Substitutions in a nanobody against an Exiguobacterium methyltransferase

The target, a class I SAM-dependent methyltransferase: MHEQVTKKAARLDSLQRMPAEEVLSYLSLAPDDHVLDLGAGTGYLSLPLAPLVTRVFAADHDQSILDYLETKALKLGLTNVSPLLADFRKLPLANGTIDKTVASISLHEVSPLHDALTEIYRTLKPGGRFLCLELEKQATARGPRVTANEMEQSMRASGFNILEIVHPDSTIANQPVYIIIAKKEA

The starting nanobody: QVQLVESGGGLVQAGGSLRLSCAASGRTFNIRRMGWFRQAPGKERDIVAAILFSSGTTYYADSVKGRFTISRDNAKNTVYLQMNSLKPEDTAVYYCNAPGPPTRDDGDYESWGQGTQVTVSS

The two are predicted to dock like this:
């Protein structure tokens, strides 16, 4: 594995994160679900998801990170994690095939955000759910952030109904986060 | 879809060697990796080795490290498993595996071969 990729993977694996089970508890996962993890990284949500559902599509734009994730899944005996090299604005997935989508600390990097939200909406089945987890916007924050209000408005404009907006006590990178749970109507 | 055909199994004495082959045919243009699994009688199918096509990265189960080598022929969509220093506990049906297409069409996200028997006598 290339040295630069190893350093990135190590940084991602060492990042302080709230327990994945706390995040996933908002989704009402079912054993028959097909789940899309948008911005899968080194598997923060993809790896805990895999034993709970039929299939996880682990999407990322970085092939080297997807290779790292796949070797972690194989070491854990998980064969139902499907790495998916993708631009989030044009997913290689058919309409209405995904039961649940999660995006953890990944949508703030997409420009324009609307294109990614349109693809999430398109790929979800009617009645499917989408969980968005992002860092709160803070005055001292590095890089672009999307506030919970901005994200909510963008999701509604893309056709989602908002089910819940949560500001948990738990953190990622020792920073506050928000979680939005949304639904594609039947 | 993708068809996988294993070959090269057989009976061999402990300490011996075998070389398994897995040829992929059909819709092969998006194969991301190929792997070898094995299933002994009464046991679950376990990972043995895998190779990722993007980088050539390899993975080996602890029980076979240093004895088995996975490799590929990029031009032919074929992977090989060179098995050296074979032990009776390596006796199993060996299966080749590749992920299915990246899109969800009919629910079949993996392809498996029919298997090839490897028997290691003491």
């Amino acid at each position: 594995m290339h040295e630069q990729v190893t350093k990135k993977a190590a940084r991602l694996d060492s990042l302080q994160r709230m327990p994945a089970e706390e995040v996933l508890s908002y989704l009402s996962l079912a054993p028959d679900d097909h789940v899309l993890d948008l911005g899968a990284g080194t598997g923060y949500l993809s790896l805990p998801l895999a034993p709970l559902v039929t299939r996880v599509f682990a999407a990322d734009h970085d092939q080297s990170i997807l290779d790292y994730l796949e070797t972690k899944a194989l070491k854990l005996g998980l064969t139902n994690v499907s790495p998916l090299l993708a631009d989030f604005r044009k997913l290689p997935l058919a309409n209405g095939t995904i039961d649940k989508t999660v995006a953890s600390i990944s949508l703030h990097e997409v420009s324009p955000l609307h294109d990614a939200l349109t693809e999430i909406y398109r790929t979800l089945k009617p009645g499917g759910r989408f969980l968005c987890l992002e860092l709160e916007k803070q005055a001292t924050a590095r890089g672009p952030r999307v506030t919970a209000n901005e994200m909510e408005q963008s999701m509604r404009a893309s056709g989602f109904n908002i089910l819940e907006i949560v500001h948990p006590d738990s953190t990622i990178a020792n920073q506050p986060v928000y979680i939005i749970i949304a639904k594609k109507e039947a | 879809q993708v068809q996988l055909v294993e070959s090269g199994g057989g009976l061999v004495q402990a300490g011996g060697s075998l070389r398994l082959s897995c040829a992929a045919s059909g819709r092969t243009f998006n194969i991301r990796r190929m792997g070898w699994f094995r299933q002994a009688p009464g046991k679950e199918r376990d990972i043995v080795a895998a190779i990722l096509f993007s980088s050539g990265t390899t993975y080996y189960a602890d029980s076979v490290k240093g004895r088995f080598t996975i490799s590929r022929d990029n031009a032919k969509n074929t992977v090989y498993l060179q098995m050296n220093s074979l032990k009776p506990e390596d006796t199993a049906v060996y299966y080749c595996n590749a992920p299915g297409p990246p899109t969800r069409d009919d629910g079949d996200y993996e392809s498996w071969g029919q298997g090839t028997q490897v028997t290691v006598s003491s």

The target site includes a helix carrying Asp67, Glu70 and Lys75, strands bearing His34, Arg55 and Phe57, the stretch from Thr79 to Asn95, and helical Glu119. Numbering is sequential along each chain, without an antibody scheme. All structures and outcomes here are a model's predictions about the interface, and none is a measurement.

1. Tyr59Asp replaces a CDR2 ring that rests against target Lys75. The calculation disfavors it. The aspartate forms a salt bridge with that lysine and touches target Thr71, but the nanobody shifts, bringing its own Lys65 near target Lys75. Repulsion and lost aromatic packing may outweigh the new bridge.

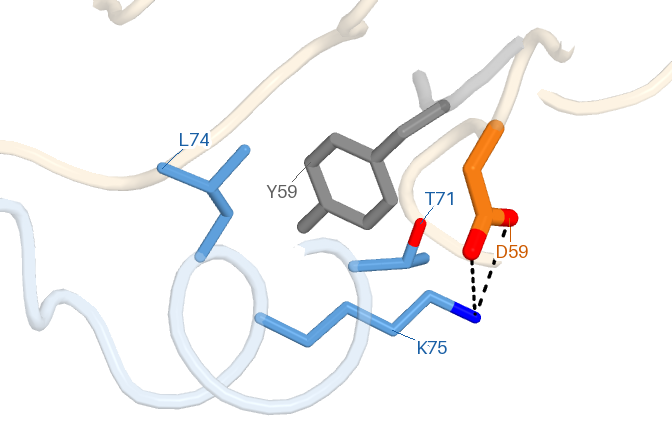
Tyr59Asp with the old side chain gray, the new one orange, and target Thr71, Leu74 and Lys75 blue. Throughout, dashed lines are the polar contacts of just the one model drawn; the text counts only contacts that most of the models share.

2. Ser54Ala changes a CDR2 serine that touches target Gln63 and hydrogen-bonds to target Asp67. The calculation is about indifferent, and the starting design stays. Alanine keeps the packing without the hydrogen bond, suggesting that the hydroxyl contributes little here.

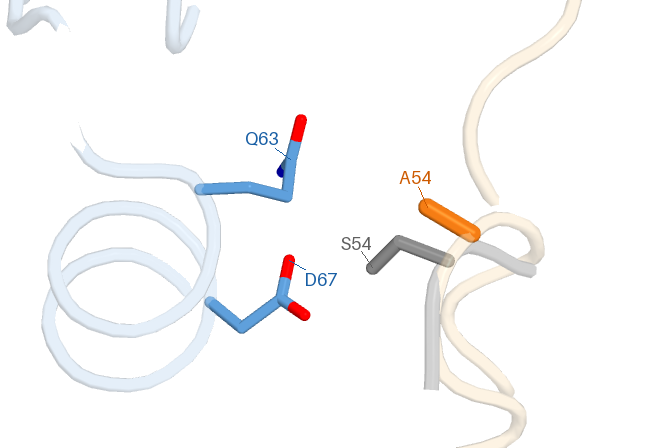
Ser54Ala beside target Gln63 and Asp67.

3. Thr57Glu alters a CDR2 residue grazing target Thr71, while Glu110Asp shortens a CDR3 residue hydrogen-bonded to target Thr79. This mutant comes out roughly level and is not kept. The new acids pair with target Lys75 and Arg55, respectively, but the Thr79 bond goes and binder Arg33 leaves target Leu74. Gains and losses may cancel.

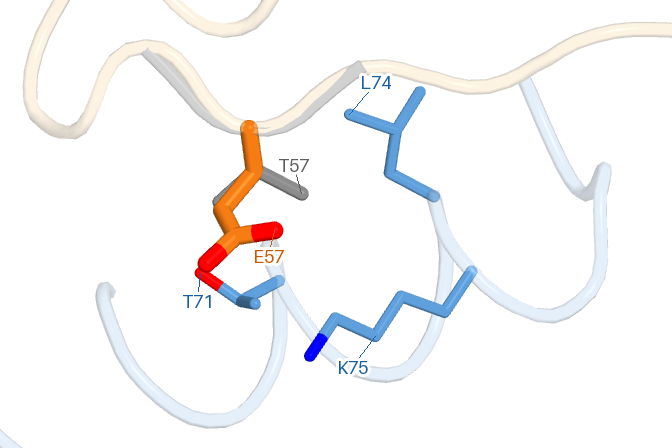
Thr57Glu near target Thr71, Leu74 and Lys75, with the old binder overlaid on the new pose.

4. Met34Thr in CDR1 and Pro101Asn in CDR3 replace residues with no lasting target contact. The pair is favored and becomes the running best. Binder Thr34 stays off the target and Asn101 only brushes target Pro83, so their contacts do not explain the gain. Either could be altering loop shape.

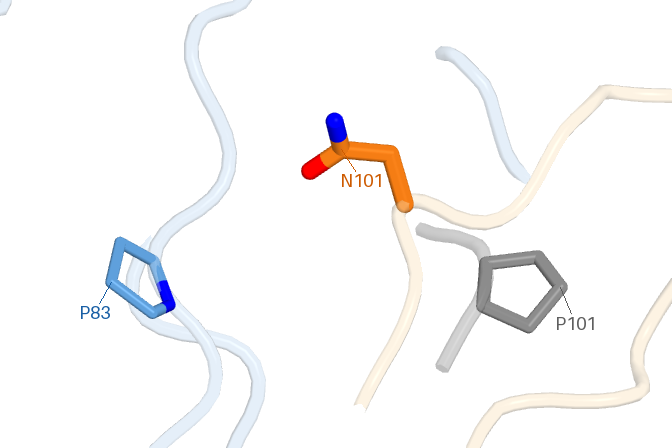
Pro101Asn beside target Pro83.

5. Arg32Asn in CDR1 comes with Gly100Leu in CDR3. The glycine has no steady partner, while the arginine now bridges to target Glu70, contacts target Val81 through Pro83, and lies near target Arg55. The calculation favors this mutant, and both substitutions carry forward. Asparagine hydrogen-bonds to target Glu70, and leucine finds no regular contact. Less charge crowding at position 32 or a stiffer CDR3 might help, although binder Arg33 now approaches target Arg55 instead.

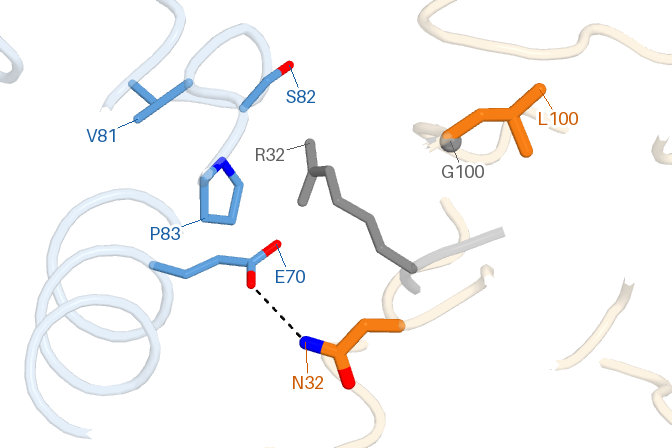
Arg32Asn and Gly100Leu with target Glu70, Val81, Ser82 and Pro83.

6. Gly107Ala and Tyr109Lys both lie in CDR3. The glycine skims target Ala94, and the tyrosine lies against target His34, Arg55 and Phe57, hydrogen-bonding to the histidine. The result is strongly disfavored. The pose moves, alanine has no stable contact, and lysine merely grazes target Arg55. A flexible cation probably suits this aromatic, partly positive patch poorly, though the alanine may share the blame.

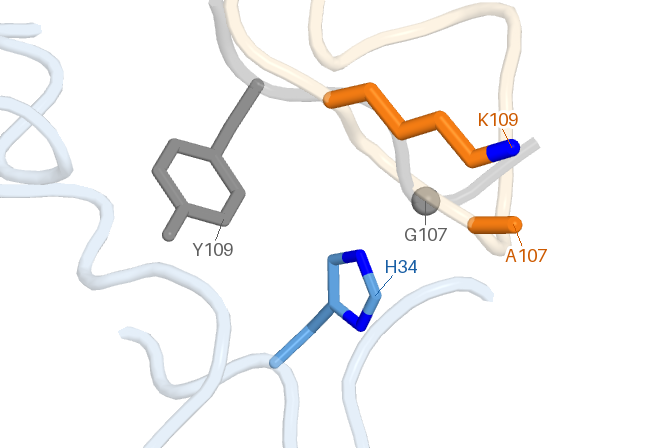
Tyr109Lys and Gly107Ala with target His34, the old binder overlaid on the new pose.

7. Arg33Asn replaces a CDR1 arginine that pairs with target Glu70 and hydrogen-bonds to the target Thr79 backbone. Pro102Phe accompanies it, where CDR3 meets target Leu84 and Leu93. The calculation strongly disfavors the mutant and cannot place it reliably, leaving no contacts to interpret. Losing the arginine's charge and reach, or crowding the leucines with a large ring, could be responsible.

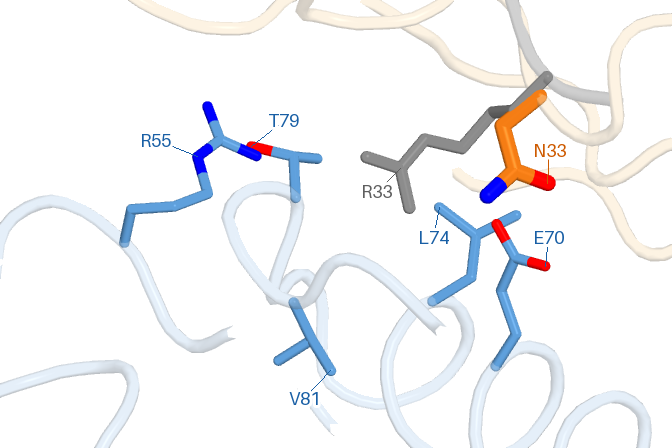
Arg33Asn laid onto the earlier pose, near target Arg55, Glu70 and Thr79.

8. Ser55Ala removes a CDR2 hydroxyl bonded to target Thr71, and Asn101Leu changes the CDR3 residue brushing target Pro83. Together they are disfavored. Alanine just reaches target Asp67, while leucine gains no firmer contact. Binder Asn32 and Arg33 also lose hydrogen bonds, so a thinner polar network is a plausible cause.

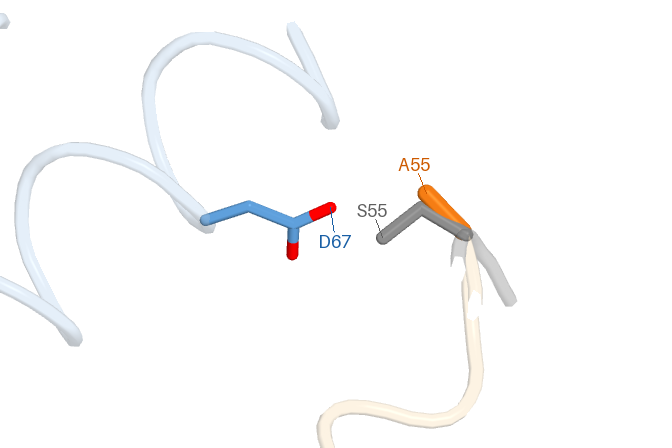
Ser55Ala beside target Asp67.

9. Leu52Asn changes a CDR2 residue packed against target Glu70 and Thr71. Arg104Ser replaces a CDR3 arginine that bridges to target Glu119 near target Arg122. This combination is heavily disfavored. In a shifted pose, asparagine hydrogen-bonds to target Glu70 and serine lightly touches target Ala94. The new bond apparently cannot make up for the lost packing and salt bridge.

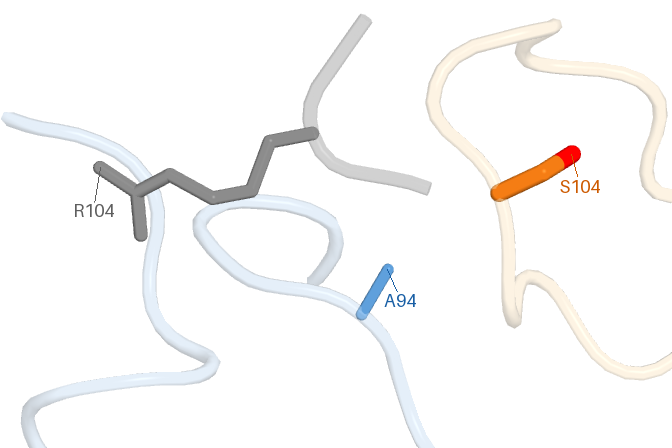
Arg104Ser near target Ala94, with the old binder overlaid on the new pose.

10. Ser54Asn enlarges a CDR2 residue now only grazing target Asp67, and Arg104Thr replaces the partner of target Glu119. The calculation disfavors the pair. Asparagine packs against and hydrogen-bonds to target Gln63, but threonine scarcely reaches target Ala94 and the pose changes. The CDR2 gain may partly cushion the missing bridge.

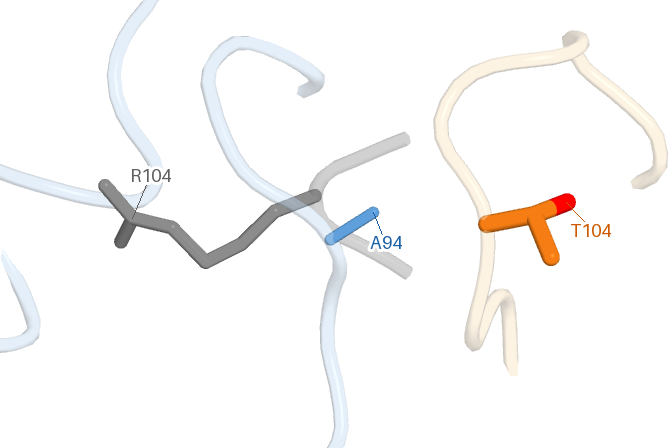
Arg104Thr near target Ala94, with the old binder overlaid on the new pose.

11. Arg104Phe, on its own, exchanges the arginine paired with target Glu119 for an aromatic ring. It is strongly disfavored. Phenylalanine finds no steady partner, the nanobody moves, and CDR1 loses hydrogen bonds. This isolates position 104 and suggests that its long, positive side chain helps hold the pose despite nearby target Arg122.

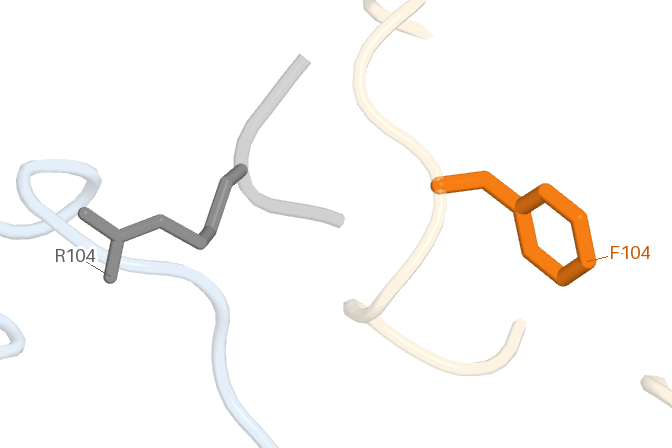
Arg104Phe, with the old binder overlaid on the new pose.

12. Asn30Arg alters a CDR1 residue without regular target contact, alongside Asn101Leu at the edge of target Pro83. The mutant is disfavored. Neither new side chain engages the target, and binder Leu52 and Thr57 come off target Thr71. Both mutants containing Leu101 lose ground, which hints at a preference for asparagine without isolating it.

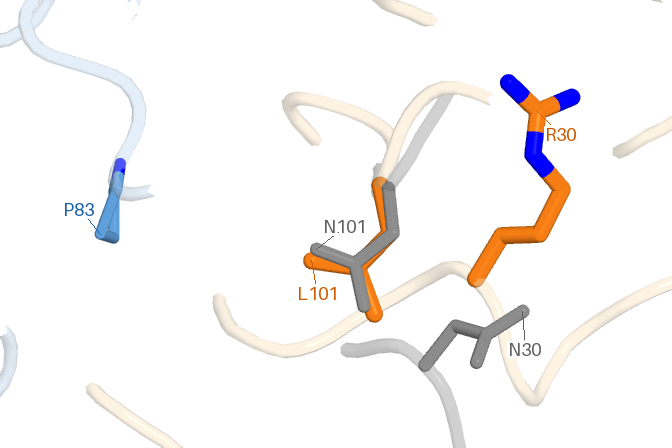
Asn101Leu and Asn30Arg with target Pro83.

13. Leu52Gln replaces the CDR2 leucine against target Glu70 and Thr71, while Tyr109Thr replaces the CDR3 ring against target His34, Arg55 and Phe57. The calculation disfavors this by a wide margin. Glutamine hydrogen-bonds to both of the leucine's partners, but threonine retains only target Phe57. As in mutant 6, losing the ring is a likely cost, though the second substitution confounds it.

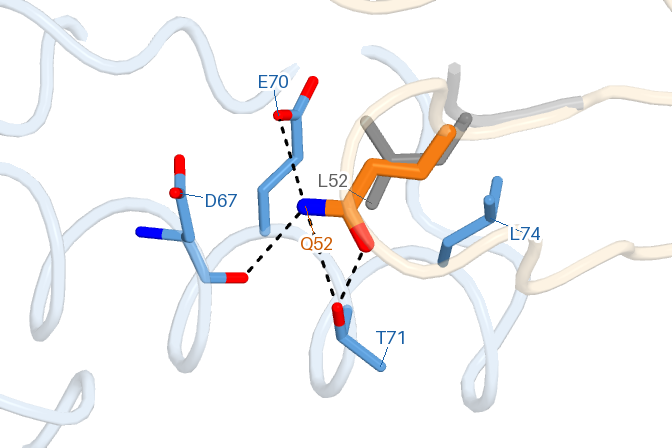
Leu52Gln among target Asp67, Glu70, Thr71 and Leu74.

14. Arg33Asn and Glu110Asn neutralize the binder residues that form salt bridges with target Glu70 and Arg55, respectively. The mutant is strongly disfavored, and no dependable pose emerges. Both mutants containing Arg33Asn end this way, pointing to the arginine as a probable anchor, although neither tests it alone.

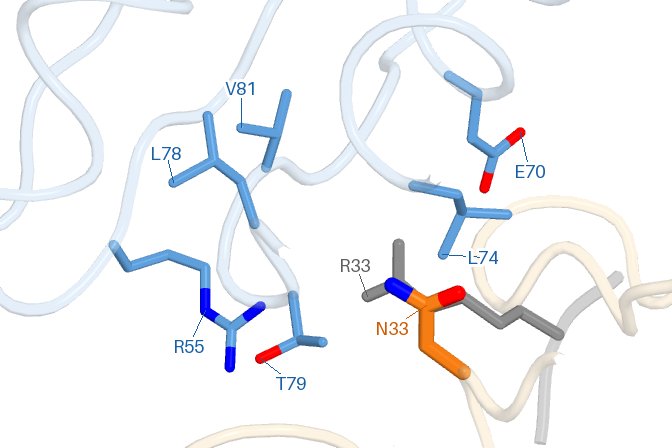
Arg33Asn with target Arg55, Glu70, Leu74 and Thr79.

15. Ile51Met changes a CDR2 residue skimming target Leu74, and Arg104Gln removes the charge facing target Glu119. The calculation heavily disfavors them. The pose shifts, and neither new residue holds a contact. Glutamine is fairly long and polar, so the result fits a need for charge at 104, though methionine may contribute.

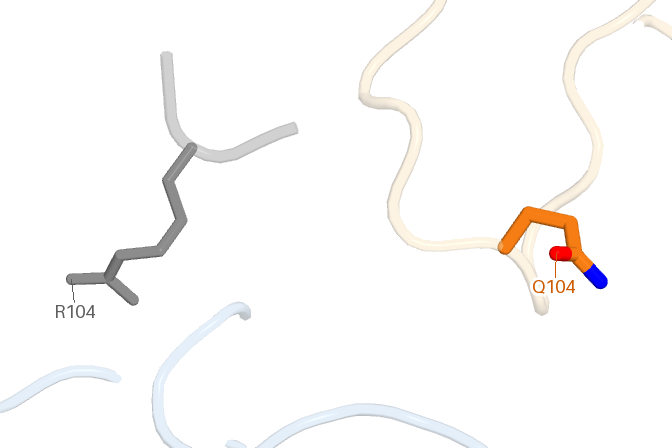
Arg104Gln, with the old binder overlaid on the new pose.

16. Pro99Leu replaces a CDR3 proline that has no persistent target contact. It is strongly favored and becomes the running best. Leucine lightly touches target Arg55, Glu70, Val81, Ser82 and Pro83. Binder Leu52 and Ser54 regain contacts with target Asp67, while binder Arg33 moves away from target Arg55 and Asn32 loses its hydrogen bond. Leucine may fill a gap, or removing proline may let the loop settle.

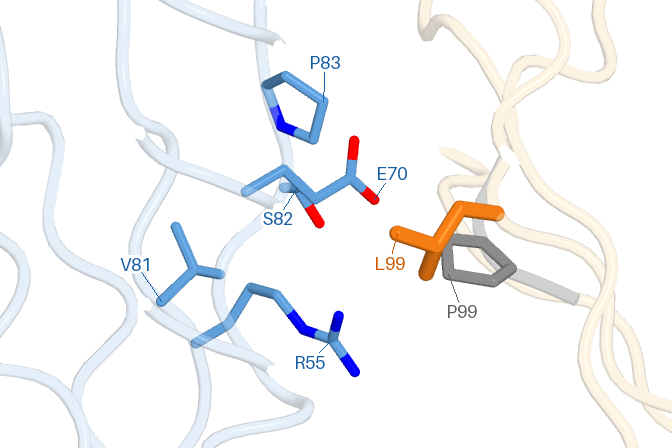
Pro99Leu among target Arg55, Glu70, Val81, Ser82 and Pro83.

The best design overall carries Arg32Asn, Met34Thr, Pro99Leu, Gly100Leu and Pro101Asn. It is strongly favored over the start, and its interface is confidently predicted.

Its sequence: QVQLVESGGGLVQAGGSLRLSCAASGRTFNINRTGWFRQAPGKERDIVAAILFSSGTTYYADSVKGRFTISRDNAKNTVYLQMNSLKPEDTAVYYCNALLNPTRDDGDYESWGQGTQVTVSS

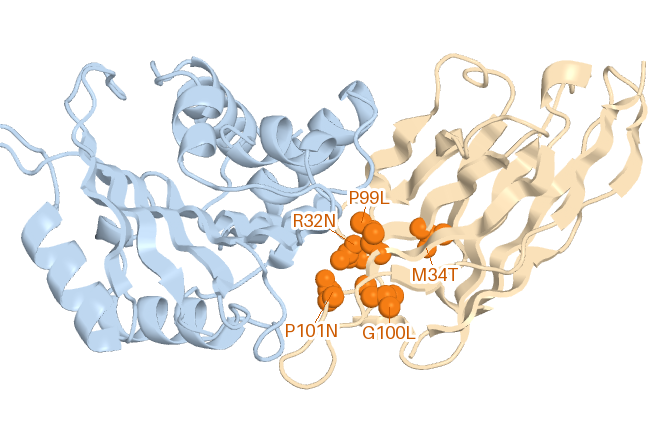
The final complex, with the target pale blue, the binder pale orange, and side chains differing from the start as orange spheres.

For this target, the predictions favor complementary charges at separate points: binder Arg104 at target Glu119, and binder Arg33 at target Glu70. Only the first is tested alone. An acid at binder 110 pairs with target Arg55, and aspartate appears tolerable there.

They also favor keeping binder Tyr109 on the target's His34, Arg55 and Phe57 patch, Tyr59 and Leu52 against its helix, and Pro102 on its Leu84 and Leu93, though apart from Tyr59 that evidence comes from paired substitutions. Leucine at binder 99 is the clearest single gain, and every favored mutant replaces a proline or glycine at 99 to 101, suggesting that CDR3 shape matters.

On these predictions, avoid neutralizing the anchoring arginines or trading broad packing surfaces for polar side chains. A new hydrogen bond or salt bridge is not enough by itself to improve the modelled interface.